# Editing a nanobody against a DUF1491 protein

The target is a DUF1491 family protein from Pedomonas.

Target sequence: MMLPRLATRVWVSALVRRCNVQGVAATVIRHGYDEAGAVLLLARHRSGECQLFGATQQGIGQQDGGQRAWLALTGREPVSEADAEAIIEKQRRFDPDLWVVELETDTPQDFLDEVVLSQ

Starting nanobody, numbered sequentially like the target: QVQLVESGGGLVQPGGSLRLSCAASGFTLRDYTMGWFRQDPGKEREFVAALRRGRDTTAYADSVKGRFTISRDNAKNTLYLQMNNPKPEDTAVYYCARARVPFLTPDDHLYDYWGQGTQVTVSS

Structure prediction before any mutation:
Amino acid sequence: MMLPRLATRVWVSALVRRCNVQGVAATVIRHGYDEAGAVLLLARHRSGECQLFGATQQGIGQQDGGQRAWLALTGREPVSEADAEAIIEKQRRFDPDLWVVELETDTPQDFLDEVVLSQ
Amino acid sequence: QVQLVESGGGLVQPGGSLRLSCAASGFTLRDYTMGWFRQDPGKEREFVAALRRGRDTTAYADSVKGRFTISRDNAKNTLYLQMNNPKPEDTAVYYCARARVPFLTPDDHLYDYWGQGTQVTVSS
């Protein structure tokens, strides 16, 4: 049985709205594939340093529907803007369907359900 | 438990063809972005090809574009790498892997399950 799939554009719109309601500026800086593009979240701190997150793959049903695991692509610590952009450009060359959404916040965990560090 | 088992390696002549298989168990292969990597002993793993979950979008290393094709058979839960016109520099152990992320990526750090590998030797 094939379950209906939430279009990525709808999920991104909901995230942007939720951030704006909480006073966090959120911007789609790269528009990906509307129906099934993967999402990268770029958190820009006041310092100018950045963190980059990618959703992990979900192979099992979402019982609460709102919990997702995110992989910290930049590792344990924030990185320079240049380093985060380099990761984004590398991934975009290999997957042109990617979305990139920027959140201006020092506390991206407020908008992520669970963060898993890379290796 | 997640398992990936490669097969189909062996000796092939330049200009010939060979198809590698990766049988997946413990998960539905179509739901995950999958990749092929290769490695000579004592060297870094090298990205070969990736296939995006859910659709047939692919990415290839420049060195194999136009010669290799990644595909899957959902009914058999099996990933394939068709190697056409192989060259001696394609000699390596080939590994299939399951990505931790839903996007295509050449970074082996973003893959969390690996097969045991299958040796491909292209005669010179």

All structures and outcomes here come from computer prediction, not from measurement.

## F103H, L104F, L110F and Y111I

What do these CDR3 edits do together?

Result: The variant is a far poorer predicted binder than the reference, the best design so far, which here is the starting nanobody. In the reference, binder Phe103 rests against target Ala38, Leu40, Gln91, Asp95 and Leu98, and binder Leu104 against target Phe94 and Asp95. Binder Leu110 and Tyr111 make little or no contact. The variant has no reliable pose, and no single edit can be blamed.

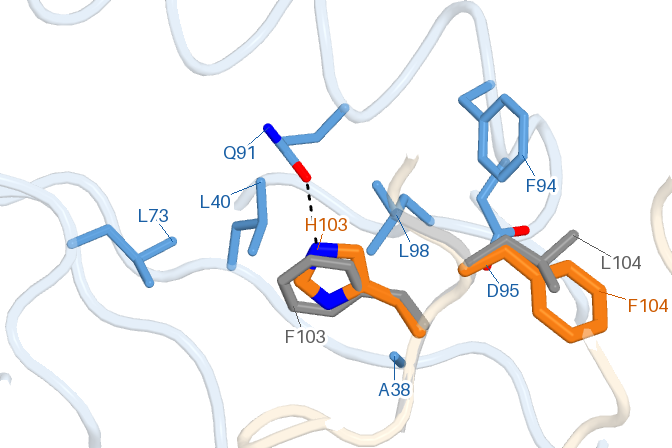
F103H and L104F near target Ala38, Leu40 and Phe94, with old side chains gray, new ones orange and target residues blue. These views use one predicted model apiece and draw its polar contacts as dashes; only those that persist from model to model count as bonds in the text.

## F103L

Can leucine stand in for binder Phe103?

Result: Predicted affinity decreases. Leucine is also nonpolar, but it may fit less well than the flat ring among target Ala38, Leu40 and Leu98. The variant's pose is too uncertain to tell.

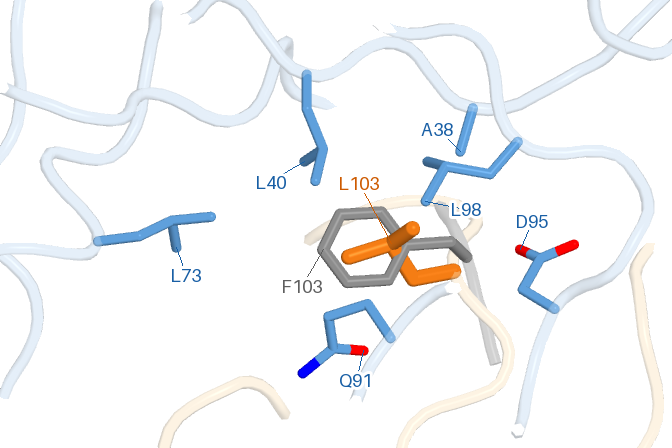
F103L near target Ala38, Leu40 and Leu98.

## L104H

How does histidine fare at binder position 104?

Result: The edit is computed to be unfavorable. Binder Leu104 lies against target Phe94, and its backbone hydrogen-bonds to target Asp95. A polar ring may suit this spot less well, though its placement is unresolved.

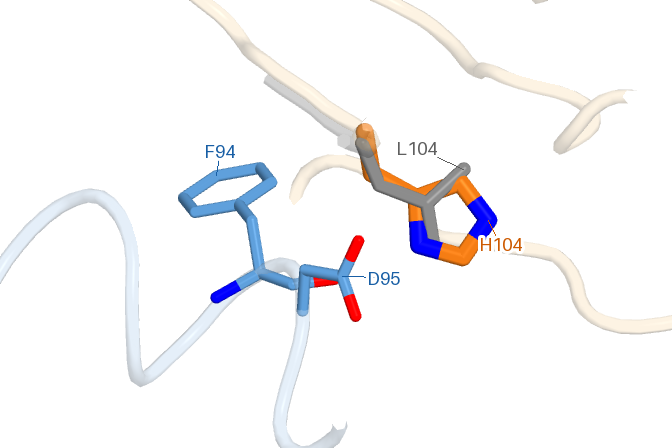
L104H beside target Phe94 and Asp95.

## D107K

What follows from reversing a charge in CDR3?

Result: Predicted affinity drops sharply. Binder Asp107 forms a salt bridge with target Lys90 and a hydrogen bond with target Gln91, both on a helix. No dependable pose emerges, but lysine would plausibly turn that attraction into repulsion.

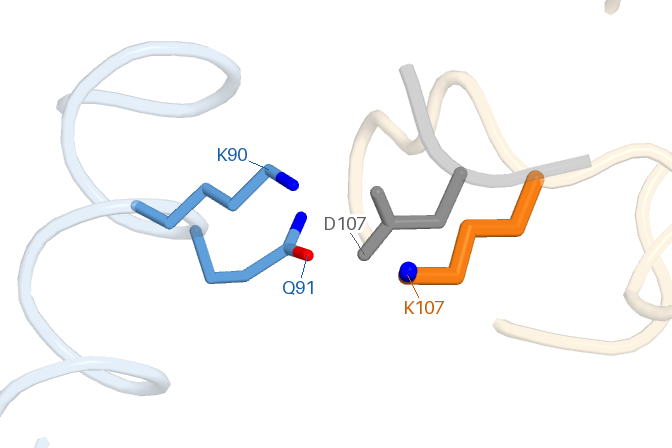
D107K beside target Lys90 and Gln91.

## P106I

Can isoleucine replace binder Pro106?

Result: The variant is a poorer predicted binder, with no settled pose. The proline leans on target Phe94 and restricts the CDR3 backbone. Isoleucine keeps the nonpolar character but may not hold the same loop shape.

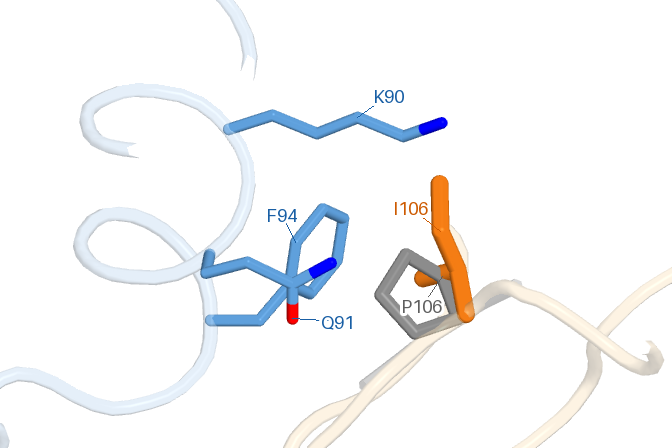
P106I near target Lys90, Gln91 and Phe94.

## R53Y, R100A, F103Y and L110I

How does this mix of CDR2 and CDR3 edits fare?

Result: Predicted affinity is lower. Binder Arg100 touches target Leu71 and shares a backbone hydrogen bond with target Gln57, while binder Arg53 and Leu110 only graze the target. Tyrosine at 103 adds a hydroxyl to a closely packed ring. Without a trustworthy pose, the cause stays open.

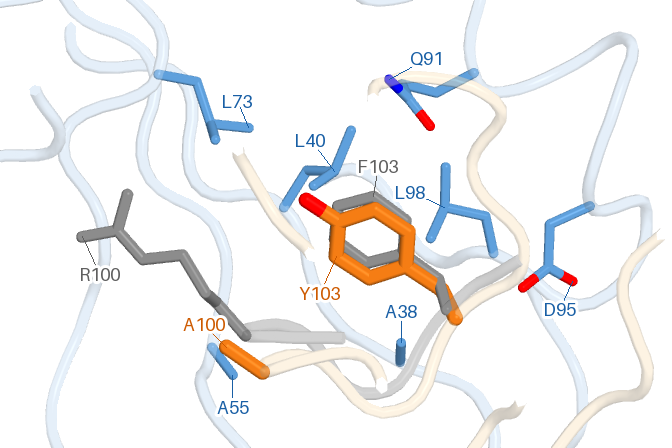
F103Y and R100A near target Ala38, Leu40, Ala55 and Gln91.

## F103K

What about lysine at binder position 103?

Result: This edit is computed to be strongly unfavorable. Target Asp95 is nearby, but the phenylalanine also contacts nonpolar target Ala38, Leu40 and Leu98. Burying a charge there is probably costly, although the variant cannot be placed with confidence.

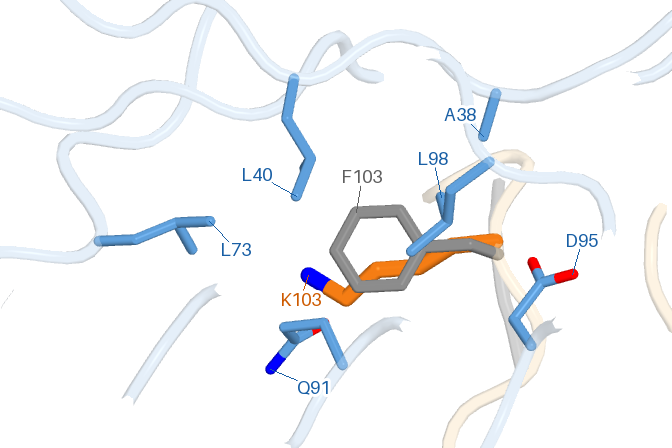
F103K near target Leu40, Asp95 and Leu98.

## P102A

Does it matter if binder Pro102 becomes alanine?

Result: Predicted affinity is essentially unchanged, so the reference stays. Proline sits against target Ala38 and Gln57. Alanine, which unlike proline has a backbone NH, hydrogen-bonds to the backbone of target Ala55. Binder Thr33 and Ala99 lose their hydrogen bonds to target Gln57, perhaps canceling the gain.

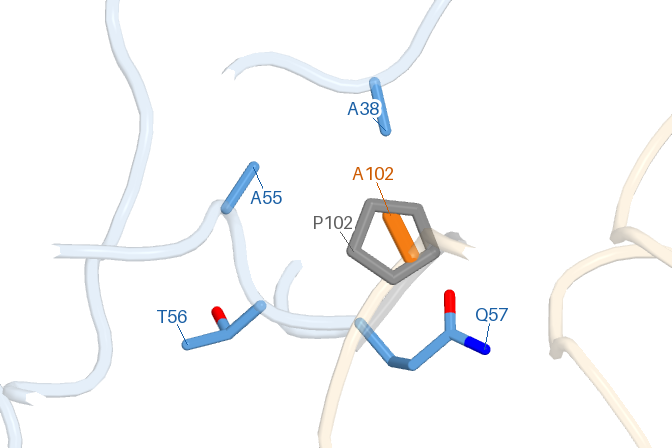
P102A near target Ala38, Ala55 and Gln57.

## T33A, T57N, R100N and L110F

What happens with edits across all three CDRs?

Result: Predicted affinity is much lower. In the reference, binder Thr33 and Arg100 use their backbones to bond with target Gln57, and binder Thr57 and Leu110 are peripheral. Backbone bonds can survive a side-chain swap, so these contacts do not explain the loss, and the new pose is uncertain.

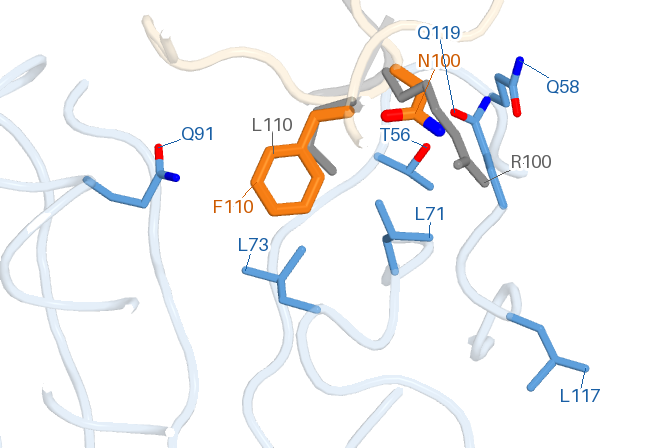
R100N and L110F near target Thr56, Gln58, Leu71 and Leu73.

## T105L

Can leucine take the place of binder Thr105?

Result: The variant is a much poorer predicted binder and lacks a reliable pose. Threonine hydrogen-bonds to target Gln91. Leucine has no hydroxyl and is bulkier, and either difference could be responsible.

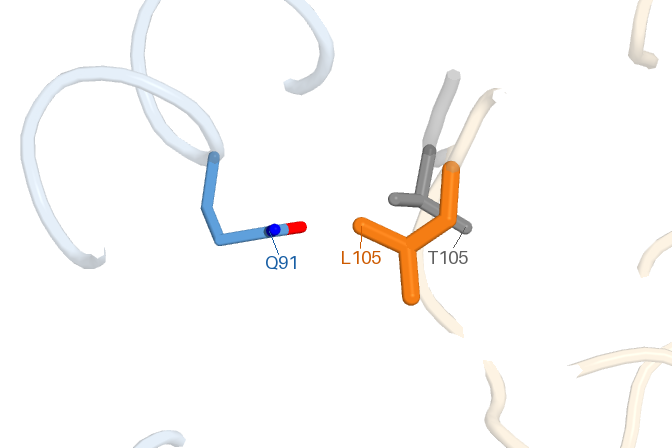
T105L beside target Gln91.

## R52N

What does a shorter, neutral residue do at binder position 52 in CDR2?

Result: Predicted affinity increases, and R52N enters the reference. Arginine forms a salt bridge with target Asp95 and a hydrogen bond to the backbone of target Ala36. Asparagine instead hydrogen-bonds to target Asp95 and Asp97. Binder Arg53 takes over the Ala36 bond, and binder Thr57 engages target Pro96 and Asp97.

The shorter side chain may let CDR2 settle against this acidic loop, outweighing some lost CDR3 contacts, including that of binder Phe103 with target Leu40.

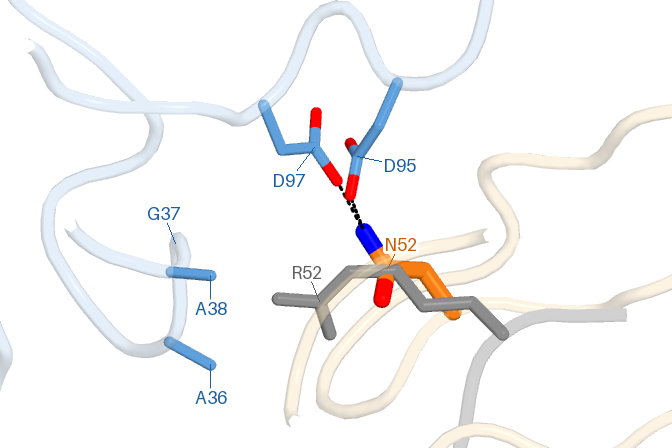
R52N near target Ala36, Asp95 and Asp97.

## F103N

How does asparagine fare at binder position 103?

Result: Predicted affinity holds about level, and the edit is not kept. Asparagine retains the ring's contacts with target Ala38, Asp95 and Leu98 and adds a hydrogen bond to target Gln91. Binder Arg53, however, loses target Ala36 and approaches the like-charged target Arg68. The new bond may offset these costs. A ring is thus not essential here, at least with R52N present.

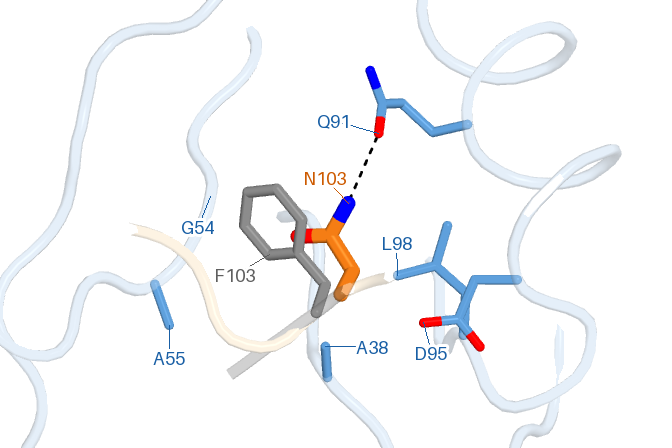
F103N near target Ala38, Gln91, Asp95 and Leu98.

## Y32H, V101G, P106E and D112E

What do these CDR1 and CDR3 edits do as a set?

Result: Predicted affinity decreases steeply, and no clear pose remains. Binder Tyr32 rests on target Gln57 and binder Pro106 on target Phe94, while binder Val101 and Asp112 make only glancing contact. Adding glycine and removing proline could loosen CDR3, but the individual effects cannot be separated.

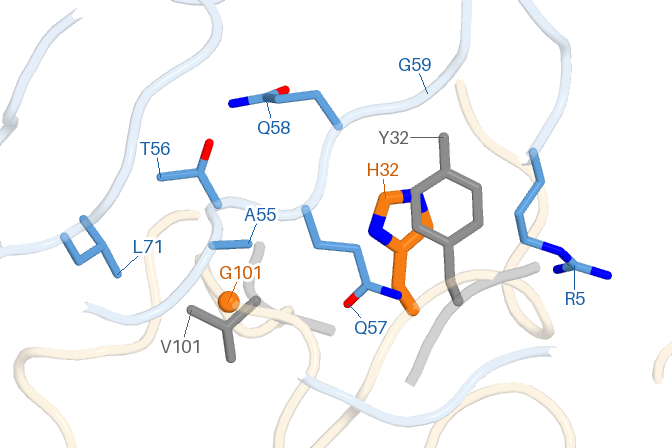
V101G and Y32H near target Ala55, Thr56 and Gln57.

## L104F

What does phenylalanine alone do at binder position 104?

Result: Predicted affinity is far lower. Stacking on target Phe94 might seem attractive, but the space leucine occupies beside Phe94 and Asp95 may not admit a ring in the reference pose. The variant's own pose is too doubtful to confirm this.

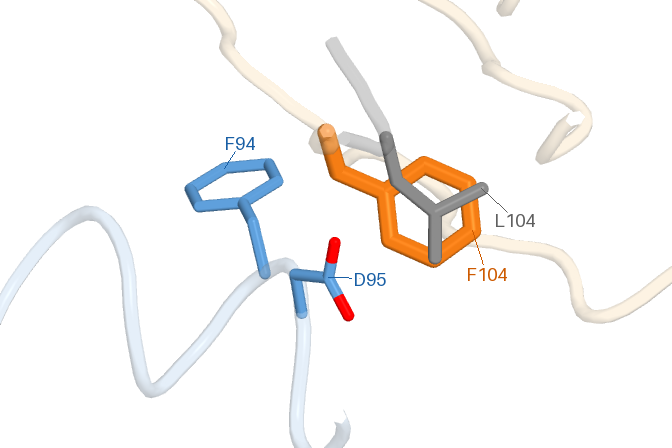
L104F beside target Phe94 and Asp95.

## P102L

What if binder Pro102 becomes leucine?

Result: The variant is a better predicted binder and becomes the reference. Proline contacts target Ala38, Ala55 and Thr56. Leucine hydrogen-bonds backbone to backbone with target Ala55 and nestles against Ala55, Thr56, Gln57 and Ile60. Binder Phe103 gains target Leu40 and Gly54, and binder Leu104 bonds to target Gln91, though binder Asn52 releases target Asp97.

Alanine made the same Ala55 bond in an earlier design without a net gain, so leucine's extra packing may be what counts.

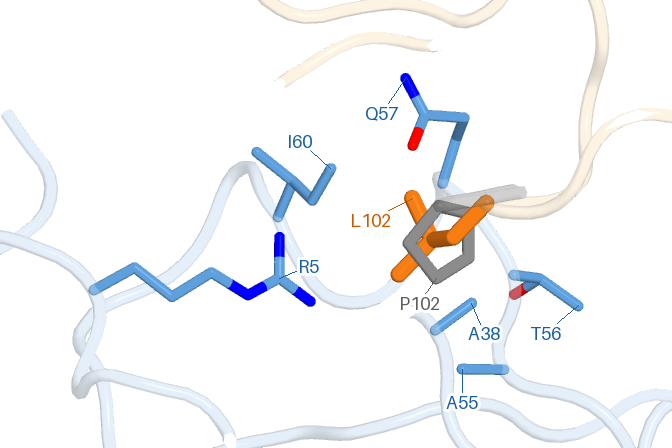
P102L near target Ala55, Thr56, Gln57 and Ile60.

## L104Y

How does tyrosine fare at binder position 104?

Result: It is computed to be highly unfavorable. Tyrosine still touches target Phe94 and Asp95, but it exchanges leucine's backbone hydrogen bonds to target Gln91 and Asp95 for a bond to the Phe94 backbone. Binder Thr57 also loses target Pro96 and Asp97. Despite gains at binder Arg100 and Thr105, the ring seems to disturb this arrangement of the loops.

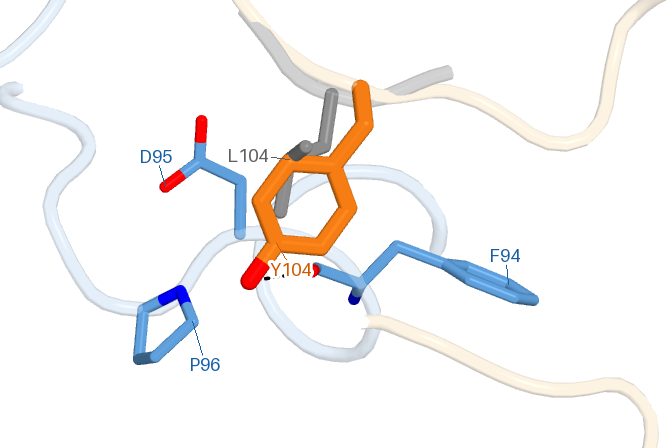
L104Y near target Phe94, Asp95 and Pro96.

## Y32W, T33N, L104Y and H109Y

What happens when L104Y comes with other CDR1 and CDR3 edits?

Result: Predicted affinity is higher, and all four edits join the reference. The pose shifts. Binder Tyr104 now lies against target Lys90 and Phe94, keeping the backbone bond to target Gln91. Binder Asn33, Ala50 and Asn52 also gather around Phe94, while CDR2 gives up hydrogen bonds to target Asp95 and Asp97.

Binder Trp32 rests on target Gln57, as tyrosine did. Binder Tyr109 extends histidine's contact with target Gln119 to Ser118 and bonds to the Gln119 backbone. The shift may make room for Tyr104, but no single edit can take the credit.

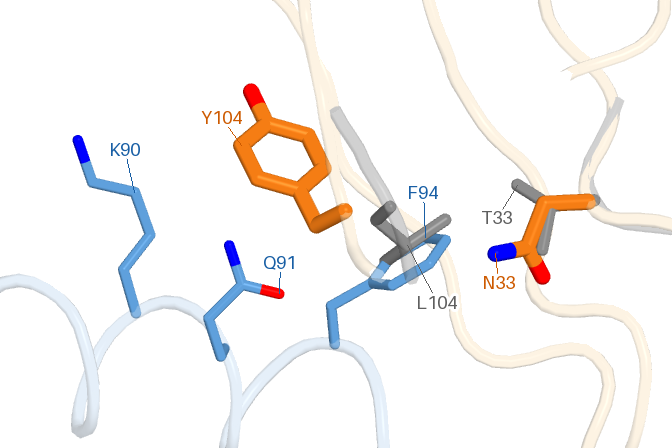
L104Y and T33N near target Lys90, Gln91 and Phe94, with the old binder laid onto the new pose.

## D31I, A50Q, R53K and L110F

How do these edits across the CDRs play out?

Result: The variant is a far poorer predicted binder. Binder Gln50 loses alanine's contact with target Phe94, and binder Asn33 and Asn52 lose Phe94 too. Binder Lys53 lacks arginine's bond to target Ala36 and sits near the positive target Arg5.

Binder Ile31 keeps the backbone bond to target Gln57 and adds target Met2, while binder Phe110 meets target Leu71 and Ser118. These gains apparently do not compensate, though no edit is isolated.

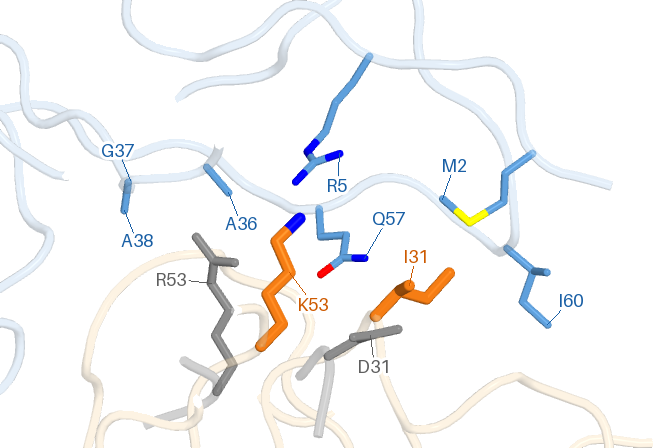
D31I and R53K near target Met2, Arg5, Ala36 and Gln57.

## What this target wants

The best design carries Y32W, T33N, R52N, P102L, L104Y and H109Y. Its predicted affinity is far higher than the starting nanobody's, and its modelled interface is confident.

Final sequence: QVQLVESGGGLVQPGGSLRLSCAASGFTLRDWNMGWFRQDPGKEREFVAALNRGRDTTAYADSVKGRFTISRDNAKNTLYLQMNNPKPEDTAVYYCARARVLFYTPDDYLYDYWGQGTQVTVSS

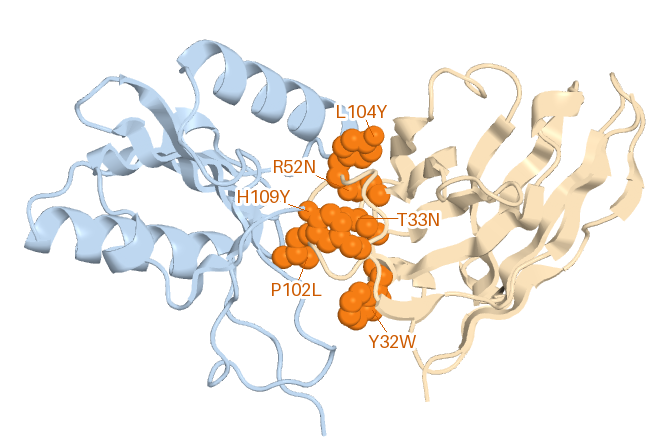
The whole final complex, with the target pale blue, the binder pale orange and side chains that differ from the start as orange spheres.

The predictions favor surrounding target Phe94 with compact binder residues: Asn33, Ala50, Asn52 and Ala59. Asparagine is preferred to arginine at 52. Nearby, binder Arg53 bonds to the backbone of target Ala36, and binder Arg55 pairs with target Asp97.

Along target Ala55 to Gln57, they favor backbone hydrogen bonds from binder positions 31, 100 and 102, with leucine's nonpolar bulk at 102. Aromatic binder residues complete the interface: Trp32 on target Gln57, Phe103 on target Gly54, Leu71 and Leu73, and Tyr109 on target Ser118 and Gln119. Binder position 104 prefers leucine to a ring as a lone edit, and tyrosine is favored only with its companion edits in the shifted pose.

The predictions argue against lysine or leucine at binder position 103, although asparagine is tolerated. They also disfavor T105L, P106I and D107K, though these are tested only in the starting design, where those positions meet the target's Lys90 to Phe94 helix.